How does a nanobody hold on to a surface that is partly greasy and partly charged? On this target, a flavin reductase or one domain of it, helices present aromatic rings among acidic and basic side chains, with loops alongside. A binder must cover the rings without burying charges unpaired.

Target sequence: MTTHGPVLPMWSCGGCGGPWPCATRRHELRAEFAGTPVSLALYMGSYLVWAAEDLTWVPAGLLHRRFLGWVR

Starting nanobody: QVQLQESGGGLVQAGDSLRLSCTTSGSSYRHGDKGWFRQAPGEEREFGASIDIVDRTDYADSVKGRFTISRDNAKNTVYLQMNSLKAEDTAVYYCAAGIGGPRSDESYYYYWGQGTQVTVSS

Predicted starting complex, target first:
Amino acid sequence: MTTHGPVLPMWSCGGCGGPWPCATRRHELRAEFAGTPVSLALYMGSYLVWAAEDLTWVPAGLLHRRFLGWVR
Amino acid sequence: QVQLQESGGGLVQAGDSLRLSCTTSGSSYRHGDKGWFRQAPGEEREFGASIDIVDRTDYADSVKGRFTISRDNAKNTVYLQMNSLKAEDTAVYYCAAGIGGPRSDESYYYYWGQGTQVTVSS
């Protein structure tokens, strides 16, 4: 089974090669956090802060959209 | 490079309590998932407990209600409080560090300690 965790320091998805969180991981996380969207936002916000330490060249607005823009 | 160091193992009697500690060194993975896995002689390593970046915890059914995982991010240390120990808890306990995946899935943990022996005599 292919894992869809991030590969540091680039934060690419280890399963599909695109930016983490990938579509597959987003789907898994929505299911895991079903009914608790504030908890999902806190989870992804914590990863945003961590990723910002590595992705220093990426504008903050783009990182925010990438990590939190899909959370509902 | 991330290094994990377990401590606190030992020989105890059934019914006793024991607390394991695991200290993470290195800058990576200090925020990520931490897990305790265990391996009894002749058996495959199995999930015990985990704690994620927002302190959500998960436990194997065999240890629920007896084991508690916690962490102190200021010390880069995770703890496993093991209460009401049984002979079947005898194993080498491994601390592991992972990131961004399902917390009970061993394949999401990329760094592992050397292990600490816990022996529970009847």
């Amino acid at each position: 089974m292919t894992t869809h965790g991030p590969v540091l320091p680039m934060w690419s998805c280890g399963g599909c090669g695109g930016p983490w969180p990938c579509a597959t991981r987003r789907h898994e996380l929505r299911a895991e956090f079903a009914g608790t969207p504030v908890s999902l936002a806190l989870y992804m916000g914590s990863y945003l802060v961590w990723a910002a330490e590595d992705l220093t060249w990426v504008p903050a607005g783009l990182l925010h959209r990438r990590f939190l823009g899909w959370v509902r | 490079q991330v290094q994990l160091q377990e401590s606190g193992g030992g020989l105890v009697q059934a019914g006793d309590s024991l607390r394991l500690s695991c200290t993470t060194s290195g800058s990576s993975y200090r925020h990520g998932d931490k897990g305790w896995f265990r391996q009894a002689p002749g058996e495959e390593r199995e999930f015990g407990a985990s704690i994620d970046i927002v302190d959500r915890t998960d436990y194997a059914d065999s240890v629920k209600g007896r084991f508690t995982i916690s962490r102190d991010n200021a010390k880069n240390t995770v703890y496993l409080q093991m209460n009401s120990l049984k002979a079947e808890d005898t194993a080498v306990y491994y601390c592991a560090a992972g990131i961004g995946g399902p917390r009970s899935d061993e394949s999401y943990y990329y760094y592992w300690g050397q292990g600490t022996q816990v022996t529970v005599s009847s």

All structures and effects on binding described here come from prediction, not from experiment. Numbering runs sequentially along each chain, without an antibody scheme. Each step edits the best nanobody so far, the incumbent, mostly within its three binding loops, CDR1 to CDR3.

## Step 1: CDR2 and CDR3

What does I53Y+P102L+R103K do? Predicted affinity decreases sharply. Binder I53 originally lies against target Y43, S46, Y47 and W50, while binder P102 and R103 only graze the target. The variant has no reliable pose. Tyrosine may be too bulky at 53, though three simultaneous edits leave the cause open.

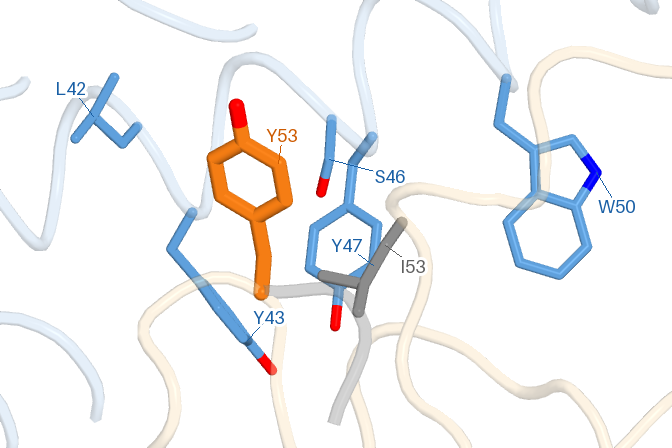
I53Y near target Y43, S46, Y47 and W50, with the old side chain gray, the new one orange and target residues blue. Each close-up shows one of several predicted models, with close polar atoms joined by dashes; the text goes by what most predictions agree on, which may be fewer bonds.

## Step 2: Along CDR2

How does I53F+V54K+R56E fare? It is far inferior by the score, and cannot be placed with confidence. In the incumbent, binder V54 touches target Y43, and binder R56 rests on target F33 while pairing with target E32. Reversing that charge could bring repulsion, and the other edits may disturb the nonpolar packing.

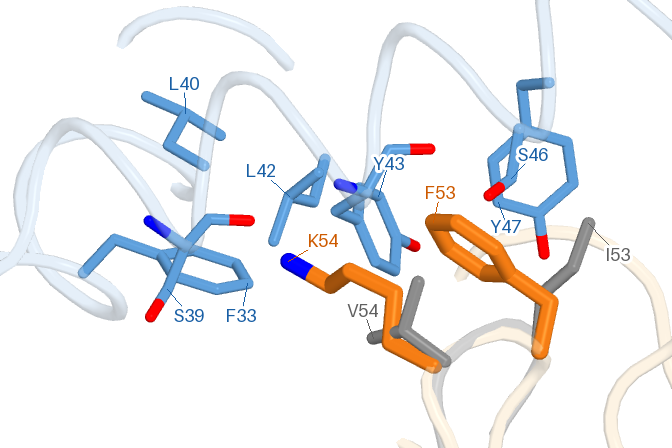
I53F and V54K laid onto the earlier pose, near target F33, L42, Y43 and Y47.

## Step 3: Positions 56, 100 and 108

What about R56Y+G100L+Y108Q? The predicted effect is strongly negative, again without a dependable pose. Binder G100 had hydrogen-bonded through its backbone to target R25 and Y47, and binder Y108 had covered target T3, H4 and G5. With R56 also replaced, three anchors change at once.

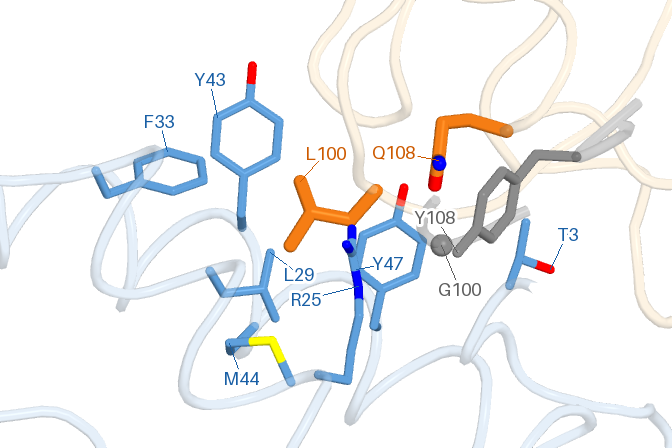
G100L and Y108Q near target T3, R25, Y43 and Y47.

## Step 4: The rim of the interface

Does Y29K+G101F+S107N help? It is computed to be highly unfavorable. All three positions had only slight contact. Now binder K29 reaches target W50 and D54, binder F101 meets target R25, E28 and E32, and binder N107 stays marginal. But the pose shifts, separating binder I53, I99 and G100 from target W50, L8 and R25, respectively. The new contacts seem to cost established ones.

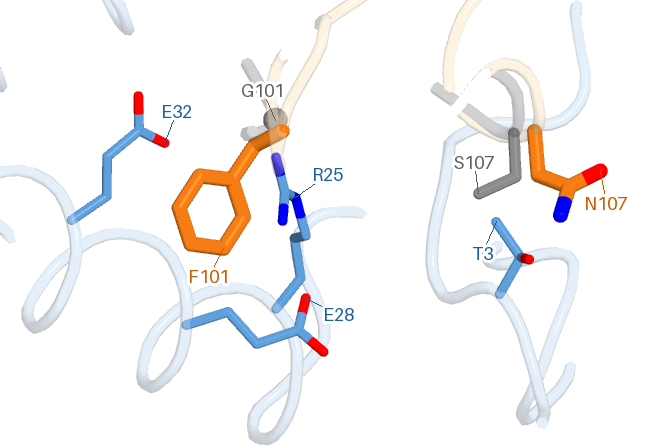
G101F and S107N near target T3, R25, E28 and E32, with the old binder laid onto the new pose.

## Step 5: Charges in CDR3

What follows from G101D+Y108R? Predicted affinity decreases. Binder D101 forms a salt bridge with target R25, while binder R108 trades the tyrosine's contacts for a hydrogen bond to the backbone of target P6. The nanobody shifts and its G100 loses both backbone bonds, which the new pairing apparently cannot repay.

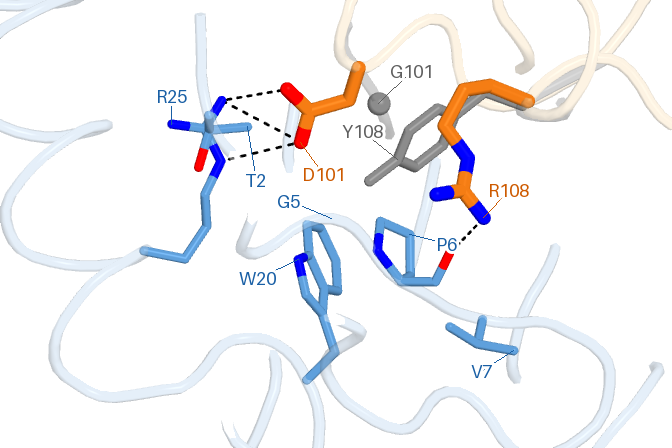
Y108R and G101D near target G5, P6 and R25, with the old binder laid onto the new pose.

## Step 6: Positions 32 and 108

How does G32E+Y108W compare? It is heavily inferior by the score. Binder G32, in CDR1, had just brushed target W50, and binder Y108 had lain along the target's N-terminal loop. Both positions grow, but with no trustworthy pose, contacts cannot tell us which matters.

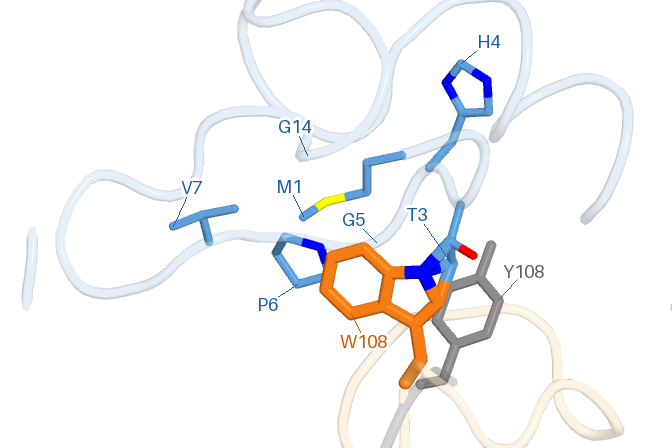
Y108W near target T3, H4, G5 and P6.

## Step 7: All three loops

And G32M+I53M+Y108W? Predicted affinity decreases greatly, and the pose is again uncertain. Methionine is uncharged, but it adds bulk beside target W50 and replaces the branched binder I53 with a flexible chain. Either change, or the tryptophan, could be responsible.

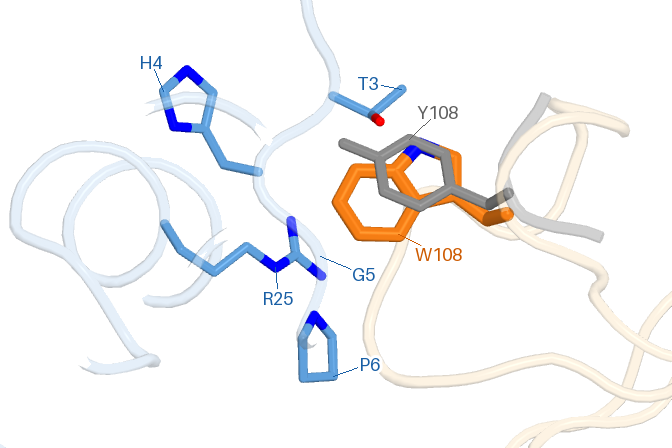
Y108W near target T3, H4, G5 and R25.

## Step 8: Two phenylalanines

Does H31F+I99F suit this aromatic site? It is computed to be unfavorable. Binder F31 skims target W50, as histidine did. Binder F99 keeps the isoleucine's contacts with target P6, L8, Y47 and W50 but misses W11. Binder D33 gains a bond to target Y47, yet binder I53 leaves W50, suggesting that the rings unsettle neighboring packing.

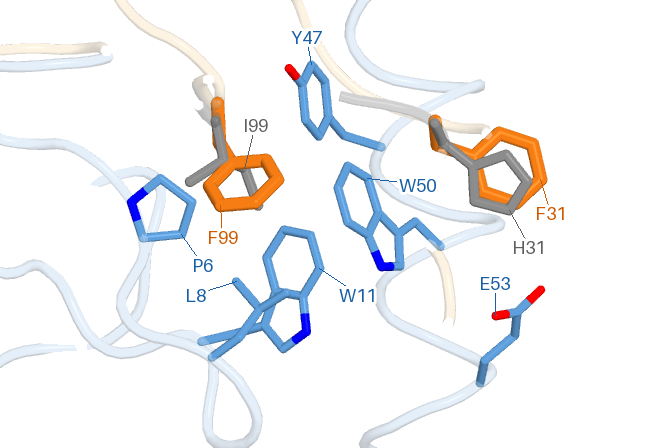
I99F and H31F near target P6, L8, W11, Y47 and W50.

## Step 9: Positions 31 and 54

What comes of H31R+V54I? Predicted affinity increases, making this the incumbent. Binder R31 lies against target W50 and forms a salt bridge with target E53; arginine's long chain and flat, charged tip suit both jobs. Binder I54, one carbon larger than valine, extends from target Y43 to S39 and L42. Both edits plausibly contribute.

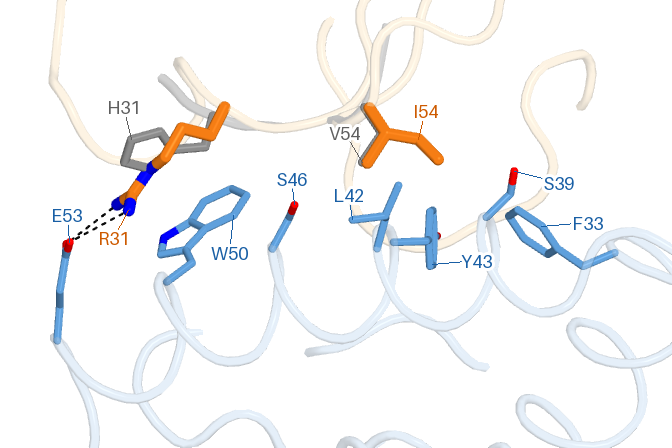
V54I and H31R near target S39, L42, Y43, W50 and E53.

## Step 10: Positions 103 and 108

Where does R103S+Y108W lead? The predicted effect is positive, and both edits carry forward. Binder position 103 has no lasting contact before or after. Binder W108 gives up the tyrosine's hydrogen bond but spreads across target T3, H4, G5 and R25. The backbone of binder S28 gains a bond to target W50, while binder R56 loses its salt bridge.

The broader ring may explain the gain. It also suggests that the accompanying edits hurt steps 6 and 7, although the background differed.

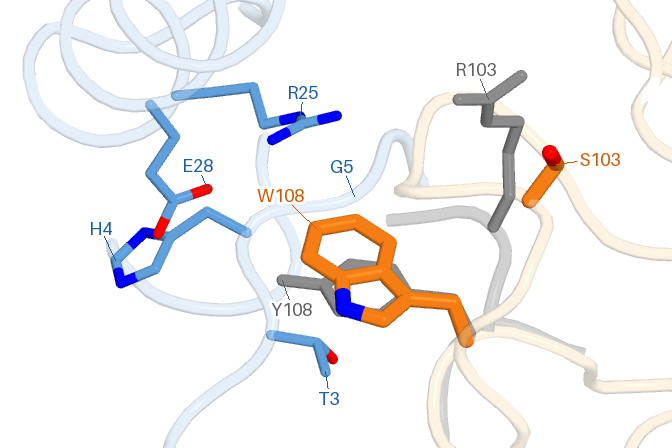
Y108W and R103S near target T3, H4, G5, R25 and E28.

## Step 11: Positions 32, 54 and 108

What does G32Q+I54N+W108M bring? It is computed to be very unfavorable. Binder Q32 settles against target W50, while binder R31 loses both W50 and E53, perhaps crowded out. Binder N54 exchanges packing for hydrogen bonds to target L42 and S46, and binder M108 retains only target T3. New bonds from binder D33 apparently do not compensate.

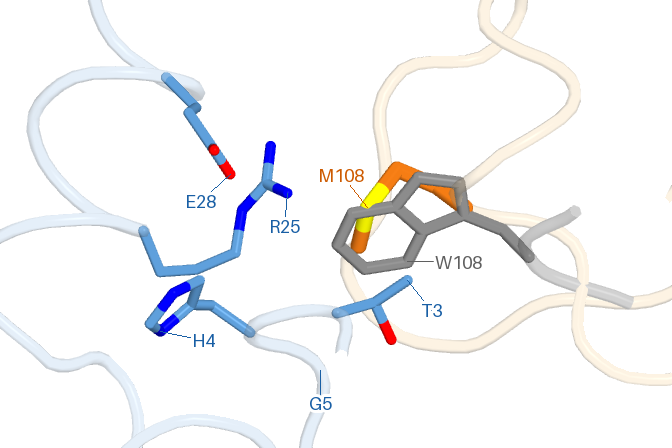
W108M near target T3, H4, G5 and R25.

## Step 12: Positions 29 and 55

Does Y29R+D55G matter? Its predicted effect is large and negative. Binder R29 touches target L8 as tyrosine did, and binder position 55 stays clear of the target. The binder S28 bond disappears, but the contacts hardly explain so large a drop.

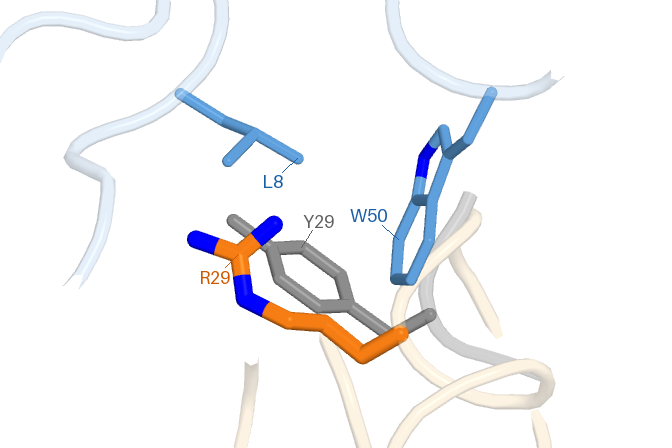
Y29R near target L8 and W50.

## Step 13: Positions 33 and 105

What happens with D33E+D105N? Predicted affinity is essentially unchanged, so the incumbent stays. The longer binder E33 turns a slight contact with target Y47 into a hydrogen bond, the binder S28 bond is lost, and binder position 105 remains unengaged.

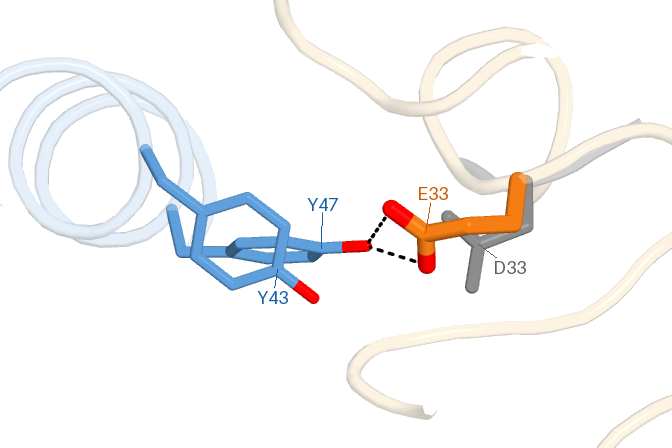
D33E near target Y43 and Y47.

## Step 14: Lysine and serine

How is R31K+G101S judged? It is much inferior by the score. Binder K31 preserves the contacts with target W50 and E53, and binder S101, like glycine, grazes target R25 and Y43. Only the binder S28 bond goes. Arginine's flat tip or glycine's flexibility may matter, but the contacts do not settle it.

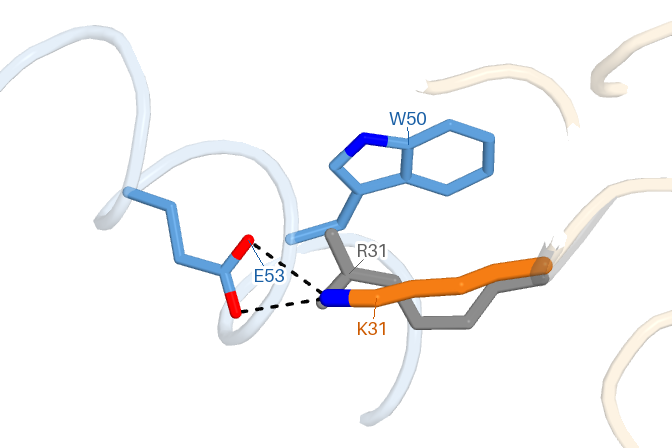
R31K near target W50 and E53.

## Step 15: CDR1 and CDR2

What of R31K+D52V+R56H? Predicted affinity decreases steeply, and no convincing pose emerges. Binder R31 had held target W50 and E53, binder D52 had brushed target Y43, and binder R56 had covered target F33. Losing both arginines may be costly, though no edit is isolated.

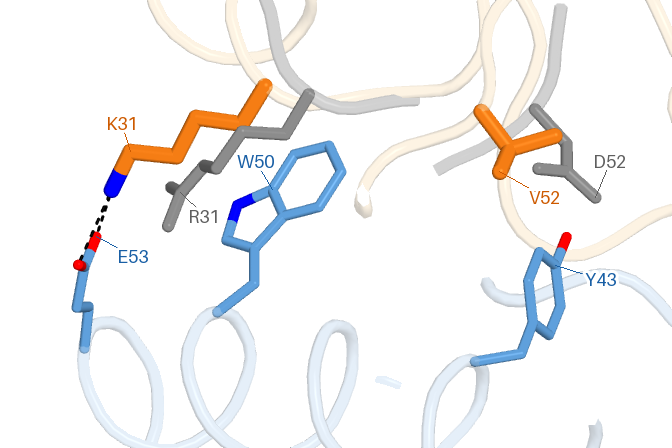
R31K and D52V near target Y43, W50 and E53.

## Step 16: Valine, threonine and leucine

How does R31V+G101T+W108L perform? The predicted effect is markedly negative. Binder V31 cannot form the salt bridge and scarcely reaches target W50, which binder I53 also loses. Binder L108 keeps only target T3. Binder T101, D33 and D52 gain contacts with target Y43, seemingly a poor exchange for two large side chains.

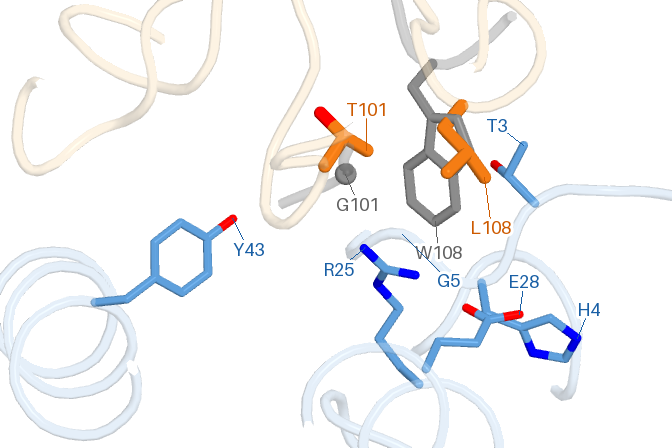
W108L and G101T near target T3, H4, R25 and Y43.

## Step 17: Two acidic side chains

Does D33E+Y110D change the picture? It is about level by the score, and is not kept. Binder E33 hydrogen-bonds to target Y43 and Y47, and binder D52 packs against Y43. Binder position 110, in CDR3, loses its faint contact with target T3 and G5, and the binder S28 bond goes. Again, extra bonds bring no net predicted gain.

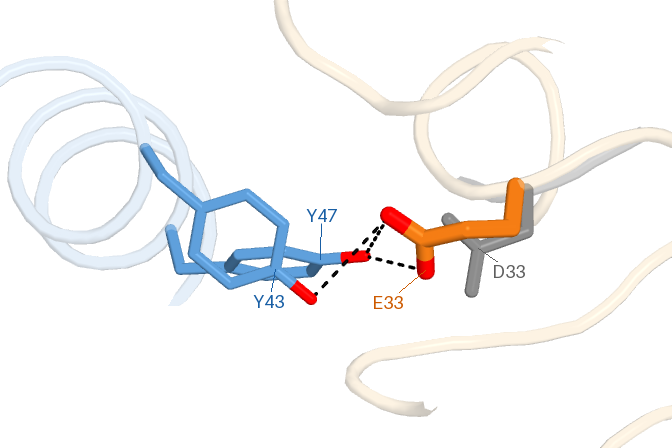
D33E near target Y43 and Y47.

## Step 18: Positions 29, 55 and 110

What does Y29R+D55G+Y110D give? It is superior by the score and becomes the incumbent. None of the edited residues holds a stable contact: binder position 29 leaves target L8, binder I99 leaves target W11, and the binder S28 bond is lost. Only Y110D separates this from step 12, so it makes the difference in this combination, despite no gain in step 17. The contacts do not reveal why.

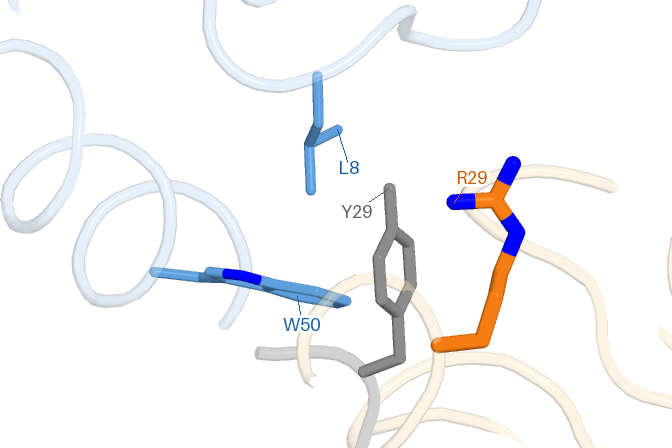
Y29R near target L8 and W50.

## What this target wants

The best design carries Y29R+H31R+V54I+D55G+R103S+Y108W+Y110D. It is far superior to the start by the score, and its modelled interface is confident.

Final nanobody: QVQLQESGGGLVQAGDSLRLSCTTSGSSRRRGDKGWFRQAPGEEREFGASIDIIGRTDYADSVKGRFTISRDNAKNTVYLQMNSLKAEDTAVYYCAAGIGGPSSDESWYDYWGQGTQVTVSS

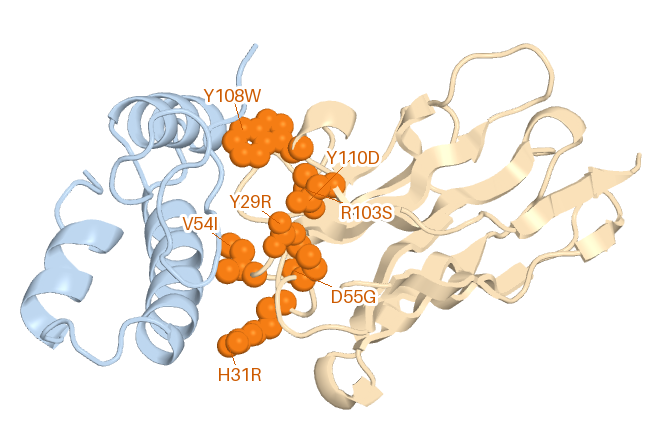
The final complex, with the target pale blue, the binder pale orange and side chains that differ from the start as orange spheres.

The predictions favor branched, nonpolar side chains against the target's aromatic patch: binder I53 on Y43, Y47 and W50, binder I54 on L42 and Y43, and binder I99 on P6, L8, Y47 and W50. Around them, they favor arginine at binder 31 for target W50 and E53, and tryptophan at binder 108 for the target's N-terminal loop and R25. Binder G100 supplies backbone bonds to target R25 and Y47, while binder R56 and P102 rest on target F33 and E32, respectively.

They disfavor variants that put rings at binder 53 or 99, shrink 108, replace R31 or R56, or add side chains at glycines 32, 100 and 101. These edits always came in combinations, so each warning is an inference. In these models, an added hydrogen bond or salt bridge is seldom worth disturbing the central packing.